Interviewer: What is the starting design, and how does it sit? The target is the ribonuclease E inhibitor RraB from Sphingomonas, possibly just one domain, and the binder is a nanobody, numbered sequentially rather than by an antibody scheme.

Target: MADNDWQQQVLMNEAVFSALTSNGEDLSDGRHVIHYFYDGDVNGLKEVLGNDGYVVSSTQASPGVIAEIFAVTDRNWSESEMKKMCDLANRFGAEYDGWEASMVRQGKQD

Starting nanobody: EVQLVESGGGLVQAGGSLRLSCVASGITLGNGSMAWYRQPPGNERDWVATIQKRRTDYADSVKGRFTVSRDNAKNTLYLQMNSLEPEDTATYYCWDFPFNIWGQGTLVTVSS

Computed backbone of the complex, before any changes:
């Protein structure tokens, strides 16, 4: 059952924000983002996402799309981005499996 | 201090099983991508398996024999290795995307 609910994704993103802030990250920083889509029209997703400025590639084993972008991952971005990702996933019959982002303040070597 | 520490390697006969652990310290693992790589003696580091959100992916050479999993309550990534073959002999490393860090490695030796 693939029914992408952007509001549920926004609620789930609170755990992502908690992980970022508990590791000392500032949400106002730009960071590397990876979005995951599975199944559906993989080629259609890649085309639209690529035209929207994402770096797209296929998942390795299961059918799917990885979409990467650099973004400021704050809560306003979360709302607009989840709407966009879920709408695209629904349009192409795919499942949106959320996003992850890099840490930019901890783990760095100076 | 952010570290990944692998353990569970050792000597095992072909056909045997081992379970590797990768324990994170100094961070709380979330649903961020993690992977296992291996470096056979005298060779380059090769990709083995990745856990990405709800999905897992495997190199063709290990499909059906290896399983990657994660226990966030224990801050630990696992690699269950079954039906081991001599070519699985390698130092196994875990890698974490959010911090882009590697563990120190754990040696697996599979004897015939």
């Amino acid at each position: 059952m693939a029914d992408n609910d952007w509001q549920q994704q926004v609620l789930m993103n609170e755990a992502v924000f908690s992980a970022l802030t508990s590791n000392g990250e500032d949400l106002s920083d730009g960071r590397h983002v990876i979005h995951y889509f599975y199944d559906g029209d993989v080629n259609g997703l890649k085309e639209v996402l690529g035209n929207d400025g994402y770096v797209v590639s296929s998942t390795q084993a299961s059918p799917g799309v990885i979409a990467e972008i650099f973004a400021v991952t704050d809560r306003n971005w979360s709302e607009s981005e989840m709407k966009k990702m879920c709408d695209l996933a629904n349009r192409f019959g795919a499942e949106y499996d959320g996003w992850e982002a890099s840490m930019v303040r901890q783990g760095k070597q100076d | 201090e952010v570290q990944l520490v692998e353990s569970g390697g050792g000597l095992v006969q072909a056909g045997g099983s081992l379970r590797l652990s990768c324990v994170a310290s100094g961070i709380t693992l979330g649903n961020g991508s993690m992977a296992w790589y291996r470096q056979p003696p005298g060779n380059e580091r090769d990709w083995v398996a990745t856990i990405q959100k709800r999905r897992t992916d495997y190199a063709d050479s290990v499909k059906g024999r290896f399983t990657v999993s994660r226990d966030n309550a224990k801050n630990t990534l696992y690699l269950q290795m079954n039906s081991l073959e001599p070519e699985d002999t390698a130092t196994y490393y875990c890698w974490d995307f959010p911090f882009n860090i590697w563990g120190q490695g754990t040696l697996v030796t599979v004897s015939s």

Designer: Every structure and outcome here is a computer prediction, with no laboratory measurement behind it. The nanobody lies across the target's strands and neighbouring loops. In CDR1, S33 hydrogen-bonds to target Y36 and E100. In CDR2, Q52 and K53 rest against target Y36, R55 against target Y38, and D57 against target Q60 and A61, while R54 forms salt bridges with target E95 and D97. Framework W47 also meets target Q60. CDR3 contributes F97, P98 and F99, around target residues 100 to 103.

Interviewer: What happens with P to L at position 98, in CDR3?

Designer: The modelled interaction gets weaker. The binder's P98 makes a backbone-to-backbone hydrogen bond with target M103, whereas the leucine design has no reliable pose. Proline's rigidity may help hold the loop in this setting, though that is an inference.

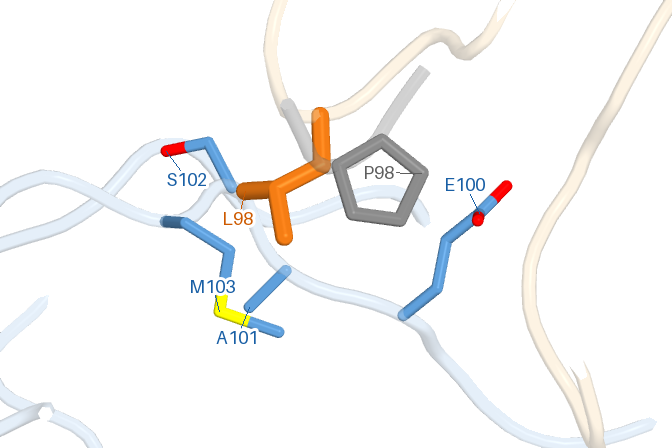
P to L at position 98, overlaid on the parent's pose near target E100 to M103, with the old side chain gray, the new one orange and target residues blue. These views use one predicted model apiece and draw its polar contacts as dashes; the text follows the consensus of the predictions, so the two can differ.

Interviewer: And G to H at position 32, in CDR1?

Designer: That weakens the modelled interaction. The glycine only grazes target E100, and with histidine the binder cannot be placed with confidence, so the contacts offer no explanation.

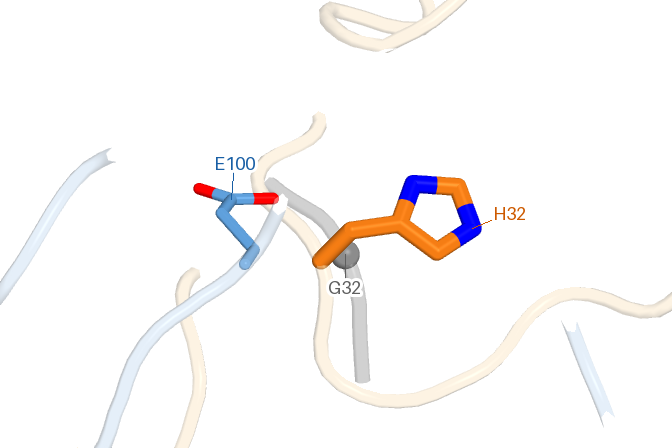
G to H at position 32, overlaid on the parent's pose beside target E100.

Interviewer: How about F to L at position 97, in CDR3?

Designer: The modelled interaction comes out weaker. The binder's F97 lies against target H32, I34, E100, A101 and S102. Leucine is also hydrophobic but may cover that surface less well than a flat ring, although its pose is too uncertain to tell.

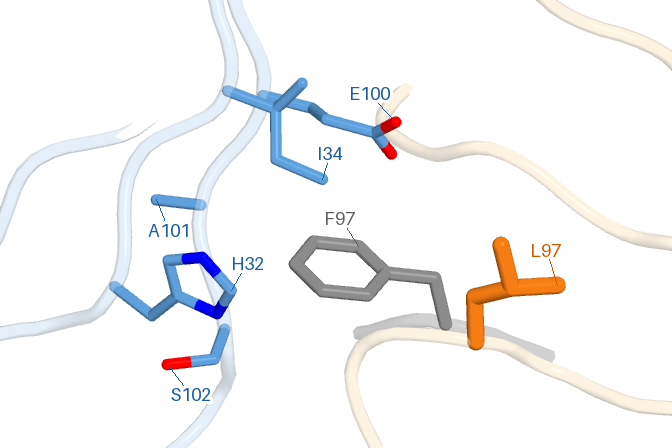
F to L at position 97, overlaid on the parent's pose among target H32, I34 and E100 to S102.

Interviewer: What does S to N at position 33 do?

Designer: It gives a weaker modelled interaction. This CDR1 serine hydrogen-bonds to target Y36 and E100, reaching the latter through its backbone too. Asparagine's longer side chain may not suit that spacing, but no dependable pose emerges to show it.

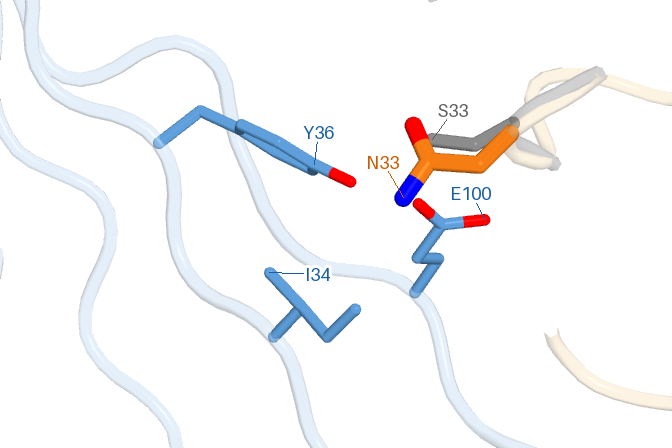
S to N at position 33, overlaid on the parent's pose near target I34, Y36 and E100.

Interviewer: Suppose we combine T to S at position 28, Y to F at position 58 and P to E at position 98?

Designer: The modelled interaction weakens, and the pose is uncertain. In the parent sequence, T28 in CDR1 has no stable contact, Y58 in CDR2 just brushes target A61, and P98 bonds to the backbone of target M103. A glutamate near target E100 could be repelled, but no single mutation can be blamed.

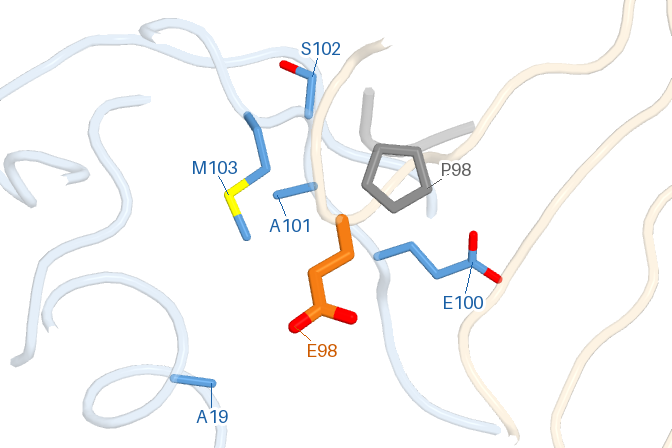
P to E at position 98, with target A19 and E100 to M103.

Interviewer: What about G to E at position 32?

Designer: The modelled interaction is essentially unchanged. Like glycine, glutamate hardly meets target E100, so the position can evidently hold a larger residue. The starting design remains the parent sequence.

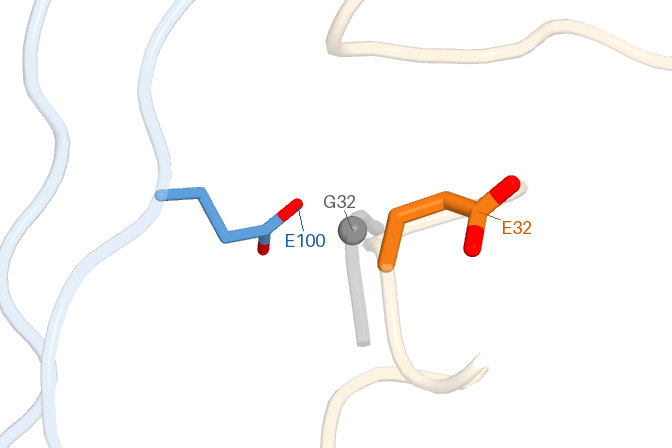
G to E at position 32, beside target E100.

Interviewer: Take G to F at position 32, Q to R at position 52 and D to E at position 57 together. What follows?

Designer: The modelled interaction gets stronger, and this becomes the parent sequence. The binder's F32 reaches hydrophobic target A19 and M103. R52 keeps glutamine's packing on target Y36 and adds hydrogen bonds to target Y36, Y38 and Q60. Where aspartate simply rested on the target's loop, E57 hydrogen-bonds to target Y38 and the backbone of target A61 and S62.

Elsewhere, binder T50 gains a hydrogen bond to target Q60 and binder R55 a salt bridge with target E95, while binder K53 leaves target D97. Longer reach plausibly helps, but the credit belongs to the set.

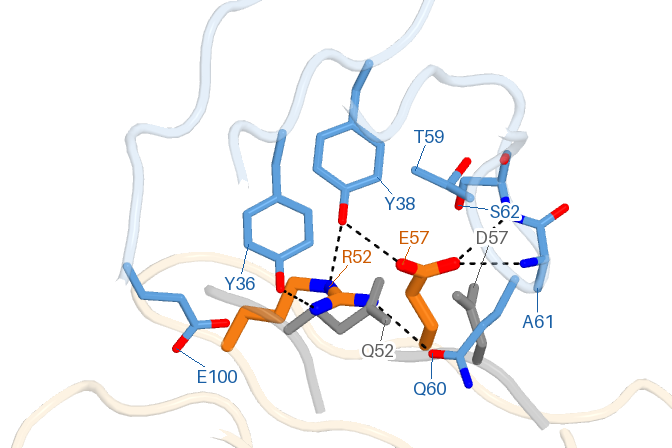
D to E at position 57 and Q to R at position 52, with target Y36, Y38, T59 to S62 and E100.

Interviewer: From there, what does E to N at position 57 do?

Designer: It makes the modelled interaction weaker. Glutamate's hydrogen bonds to target Y38, A61 and S62 disappear, and asparagine only skims target T59 and A61. Binder R52 also loses its bond to target Y38. Glutamate's length and carboxylate seem to support the whole network.

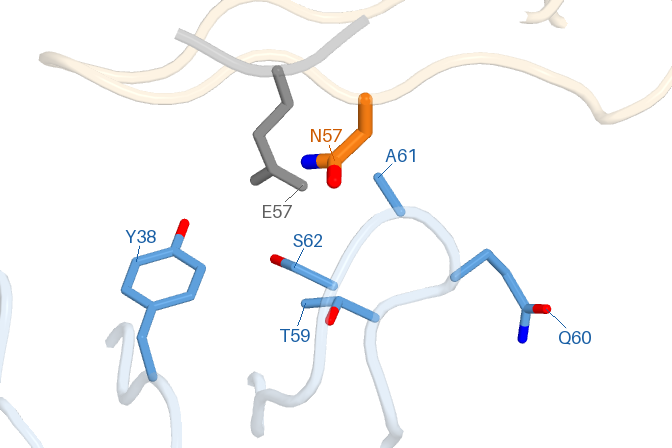
E to N at position 57, with target Y38 and T59 to S62.

Interviewer: And R to M at position 55, also in CDR2?

Designer: A weaker modelled interaction results. Arginine packs against target Y38 and forms salt bridges with target D39 and E95. Methionine touches target Y38 and T59 but has no charge to offer. Binder T50 and E57 also lose their hydrogen bonds to the target's loop, suggesting that R55 helps position CDR2.

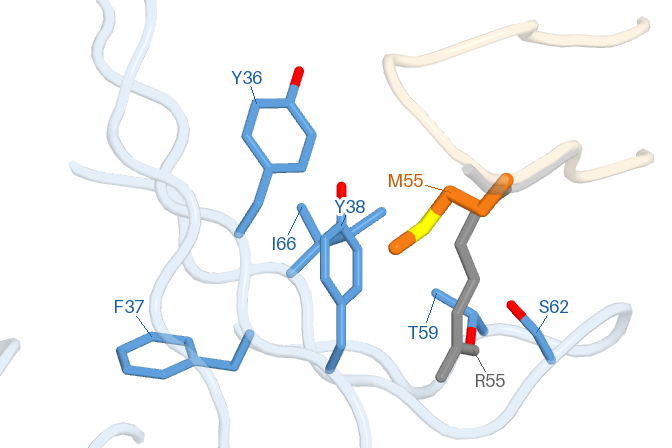
R to M at position 55, with the old binder overlaid on the new pose near target Y36, Y38, T59 and S62.

Interviewer: What comes of T to H at position 50, R to L at position 54 and F to K at position 97?

Designer: The modelled interaction gets much weaker, with no trustworthy pose. In the parent sequence, T50 hydrogen-bonds to target Q60, R54 bonds to the backbone of target Y96 and pairs with target D97, and F97 covers target I34 and its neighbours. Disturbing any of these could matter, and their effects cannot be separated.

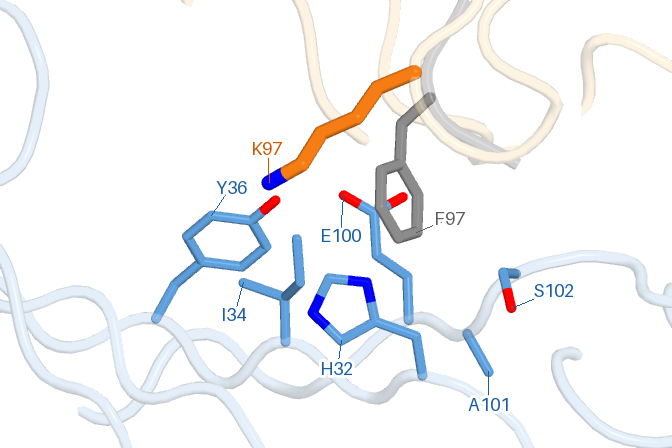
F to K at position 97, overlaid on the parent's pose near target H32, I34, Y36 and E100 to S102.

Interviewer: How does P to L at position 98 fare in the current parent sequence?

Designer: Here the modelled interaction strengthens, and the mutation is kept. Leucine gives up the backbone bond but still packs against target M103. Binder F32 shifts from target M103 to V16, while binder R52 and K53 gain packing on target Y38 and D97, respectively. This same mutation is unfavorable in the starting design, so its value depends on context. Perhaps the added CDR1 and CDR2 contacts make proline's rigidity dispensable.

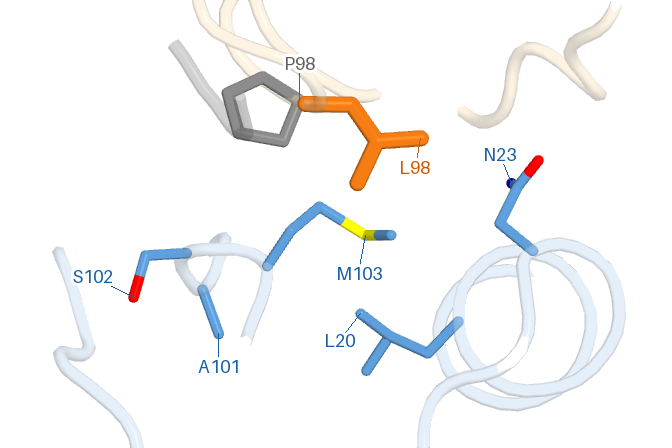
P to L at position 98, with target L20, N23 and A101 to M103.

Interviewer: What about T to S at position 56, in CDR2?

Designer: The modelled interaction gets stronger, so S56 joins the parent sequence. Both residues make only glancing contact with target S62, which leaves the gain unexplained.

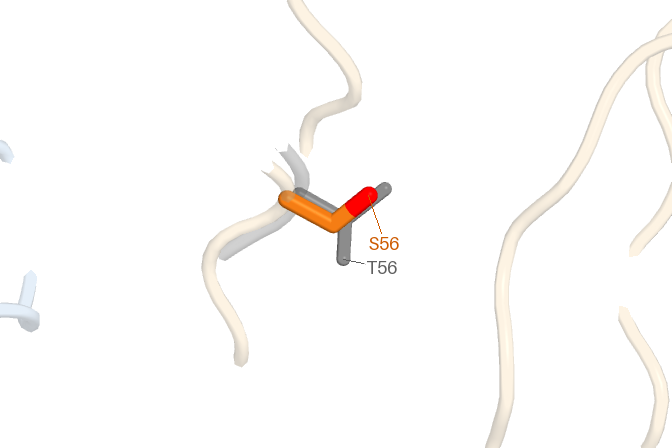
T to S at position 56, with no target residue close enough to be drawn.

Interviewer: And F to A at position 32, R to W at position 54 and L to Y at position 98 together?

Designer: They leave the modelled interaction far weaker. Alanine loses phenylalanine's packing on target V16 and A19 and scarcely reaches target E100. Tryptophan keeps the backbone bond to target D97 and leans on target M12 and D97, but gives up arginine's salt bridge with target E95. Tyrosine retains contact with target M103 and adds target A19. The new packing apparently fails to repay the losses, though no mutation is isolated.

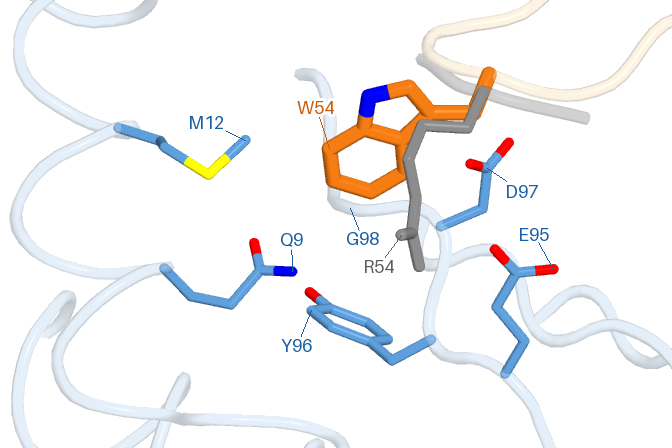
R to W at position 54, with target Q9, M12 and E95 to G98.

Interviewer: What happens with N to V at position 31, in CDR1?

Designer: We get a stronger modelled interaction and a new parent sequence. Asparagine has no lasting contact, while valine settles against A15 and V16 on a target helix. Matching that nonpolar surface probably outweighs binder F97 losing touch with target S102.

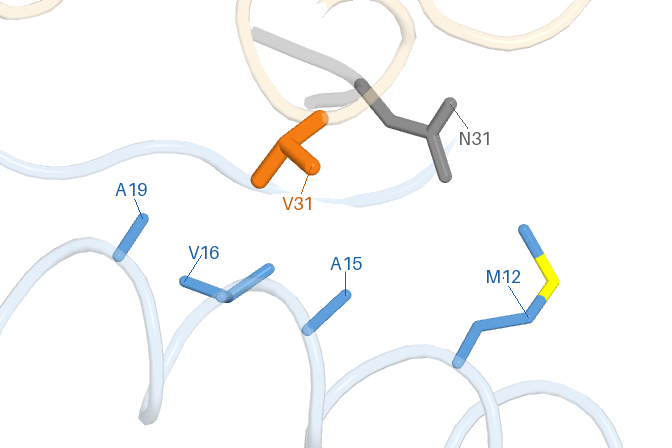
N to V at position 31, with target M12, A15, V16 and A19.

Interviewer: How about S to R at position 33?

Designer: The modelled interaction weakens sharply. Arginine gains a salt bridge with target E100 and a hydrogen bond to target Y36, but serine's hydrogen bonds to target E100 go. Binder R52 loses its own links to those same partners, and binder E57 trades packing on target T59 for A61. The arginines seem to compete, and as with asparagine, a larger residue appears to fit poorly here.

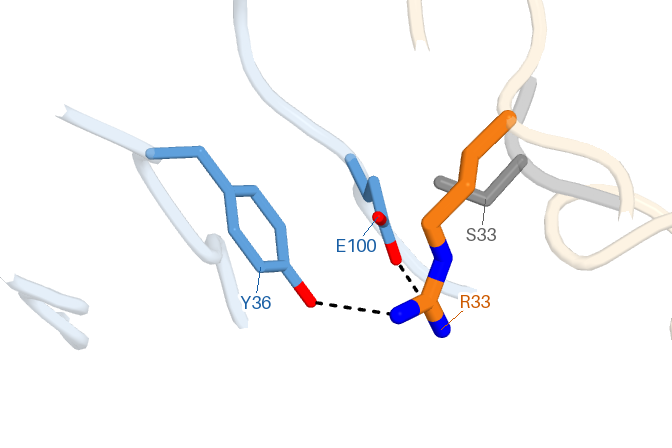
S to R at position 33, with target Y36 and E100.

Interviewer: What do V to I at position 31, T to G at position 50 and L to D at position 98 do together?

Designer: The modelled interaction becomes much weaker. Isoleucine extends valine's packing to target A19, but glycine drops the hydrogen bond to target Q60. Aspartate replaces leucine's contact with target M103 with a negative charge near target E100. Binder F32 moves from target E100 to M103, and binder E57 and F97 lose some packing. Repulsion and the missing bond are plausible causes, neither shown alone.

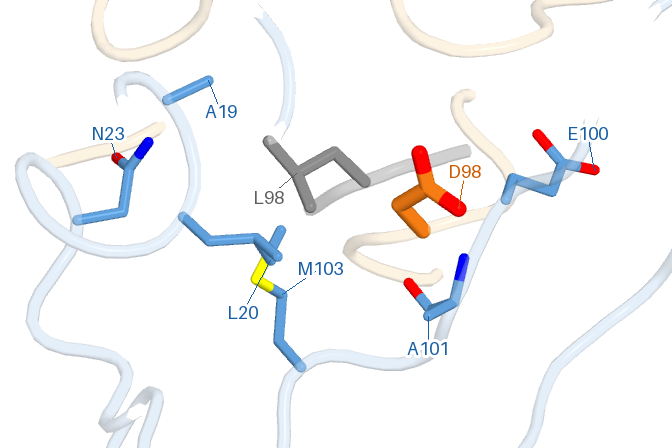
L to D at position 98, with target A19, L20, N23, E100, A101 and M103.

Interviewer: And F to S at position 97?

Designer: The modelled interaction is weaker. Serine hydrogen-bonds to target E100 but loses the ring's packing on target I34, E100 and A101. Together with the leucine design, this suggests that the position needs broad hydrophobic coverage.

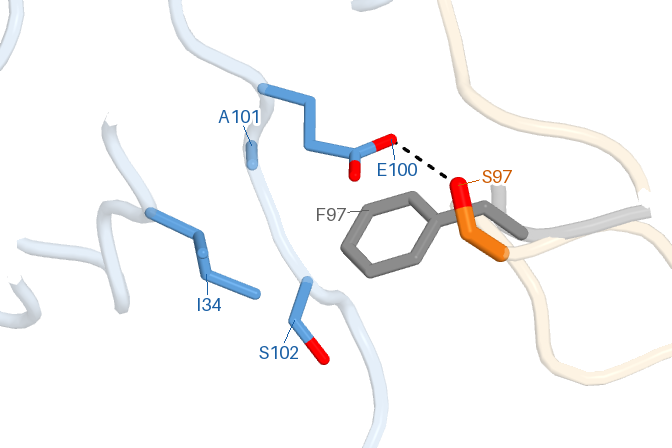
F to S at position 97, with target I34 and E100 to S102.

Interviewer: Which design comes out best overall?

Designer: The one carrying V31, F32, R52, S56, E57 and L98. Its modelled interaction is far stronger than the starting design's, and its interface is confidently predicted.

Final nanobody: EVQLVESGGGLVQAGGSLRLSCVASGITLGVFSMAWYRQPPGNERDWVATIRKRRSEYADSVKGRFTVSRDNAKNTLYLQMNSLEPEDTATYYCWDFLFNIWGQGTLVTVSS

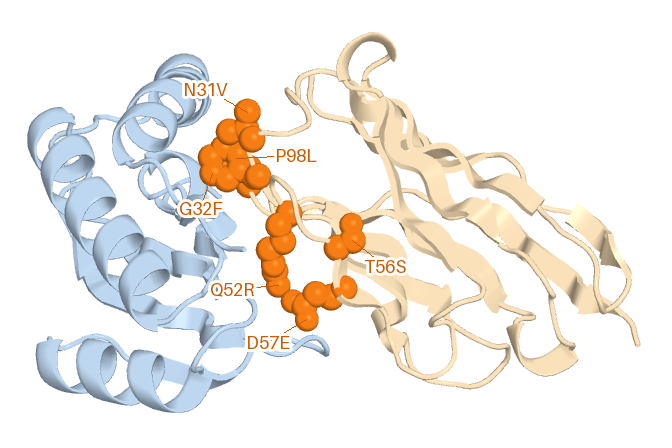
The whole final complex, with the target pale blue, the binder pale orange and side chains that differ from the start as orange spheres.

Interviewer: So what does this target want from a binder?

Designer: The predictions favor hydrophobic packing beside a polar network. Binder V31 and F32 cover the target's helical A15, V16, A19 and L20. Aromatic binder F97 covers target I34, E100 and A101, while binder L98 and F99 meet target M103, with leucine favored only once other contacts are in place.

On the polar side, they favor a small serine at binder position 33 for target E100, and arginine at 52 for target Y36, Y38, Q60 and E100. Arginine at 55 suits acidic target D39 and E95, and glutamate at 57 reaches target Y38 and the backbone of target Q60 to S62. Binder T50 and R54 look worth keeping, though they change only in combinations, and S56 is preferred for unclear reasons.

The predictions argue against enlarging binder position 33, removing the ring at 97, neutralizing 55 or putting asparagine at 57. More tentatively, they disfavor an acidic residue at 98, close to target E100.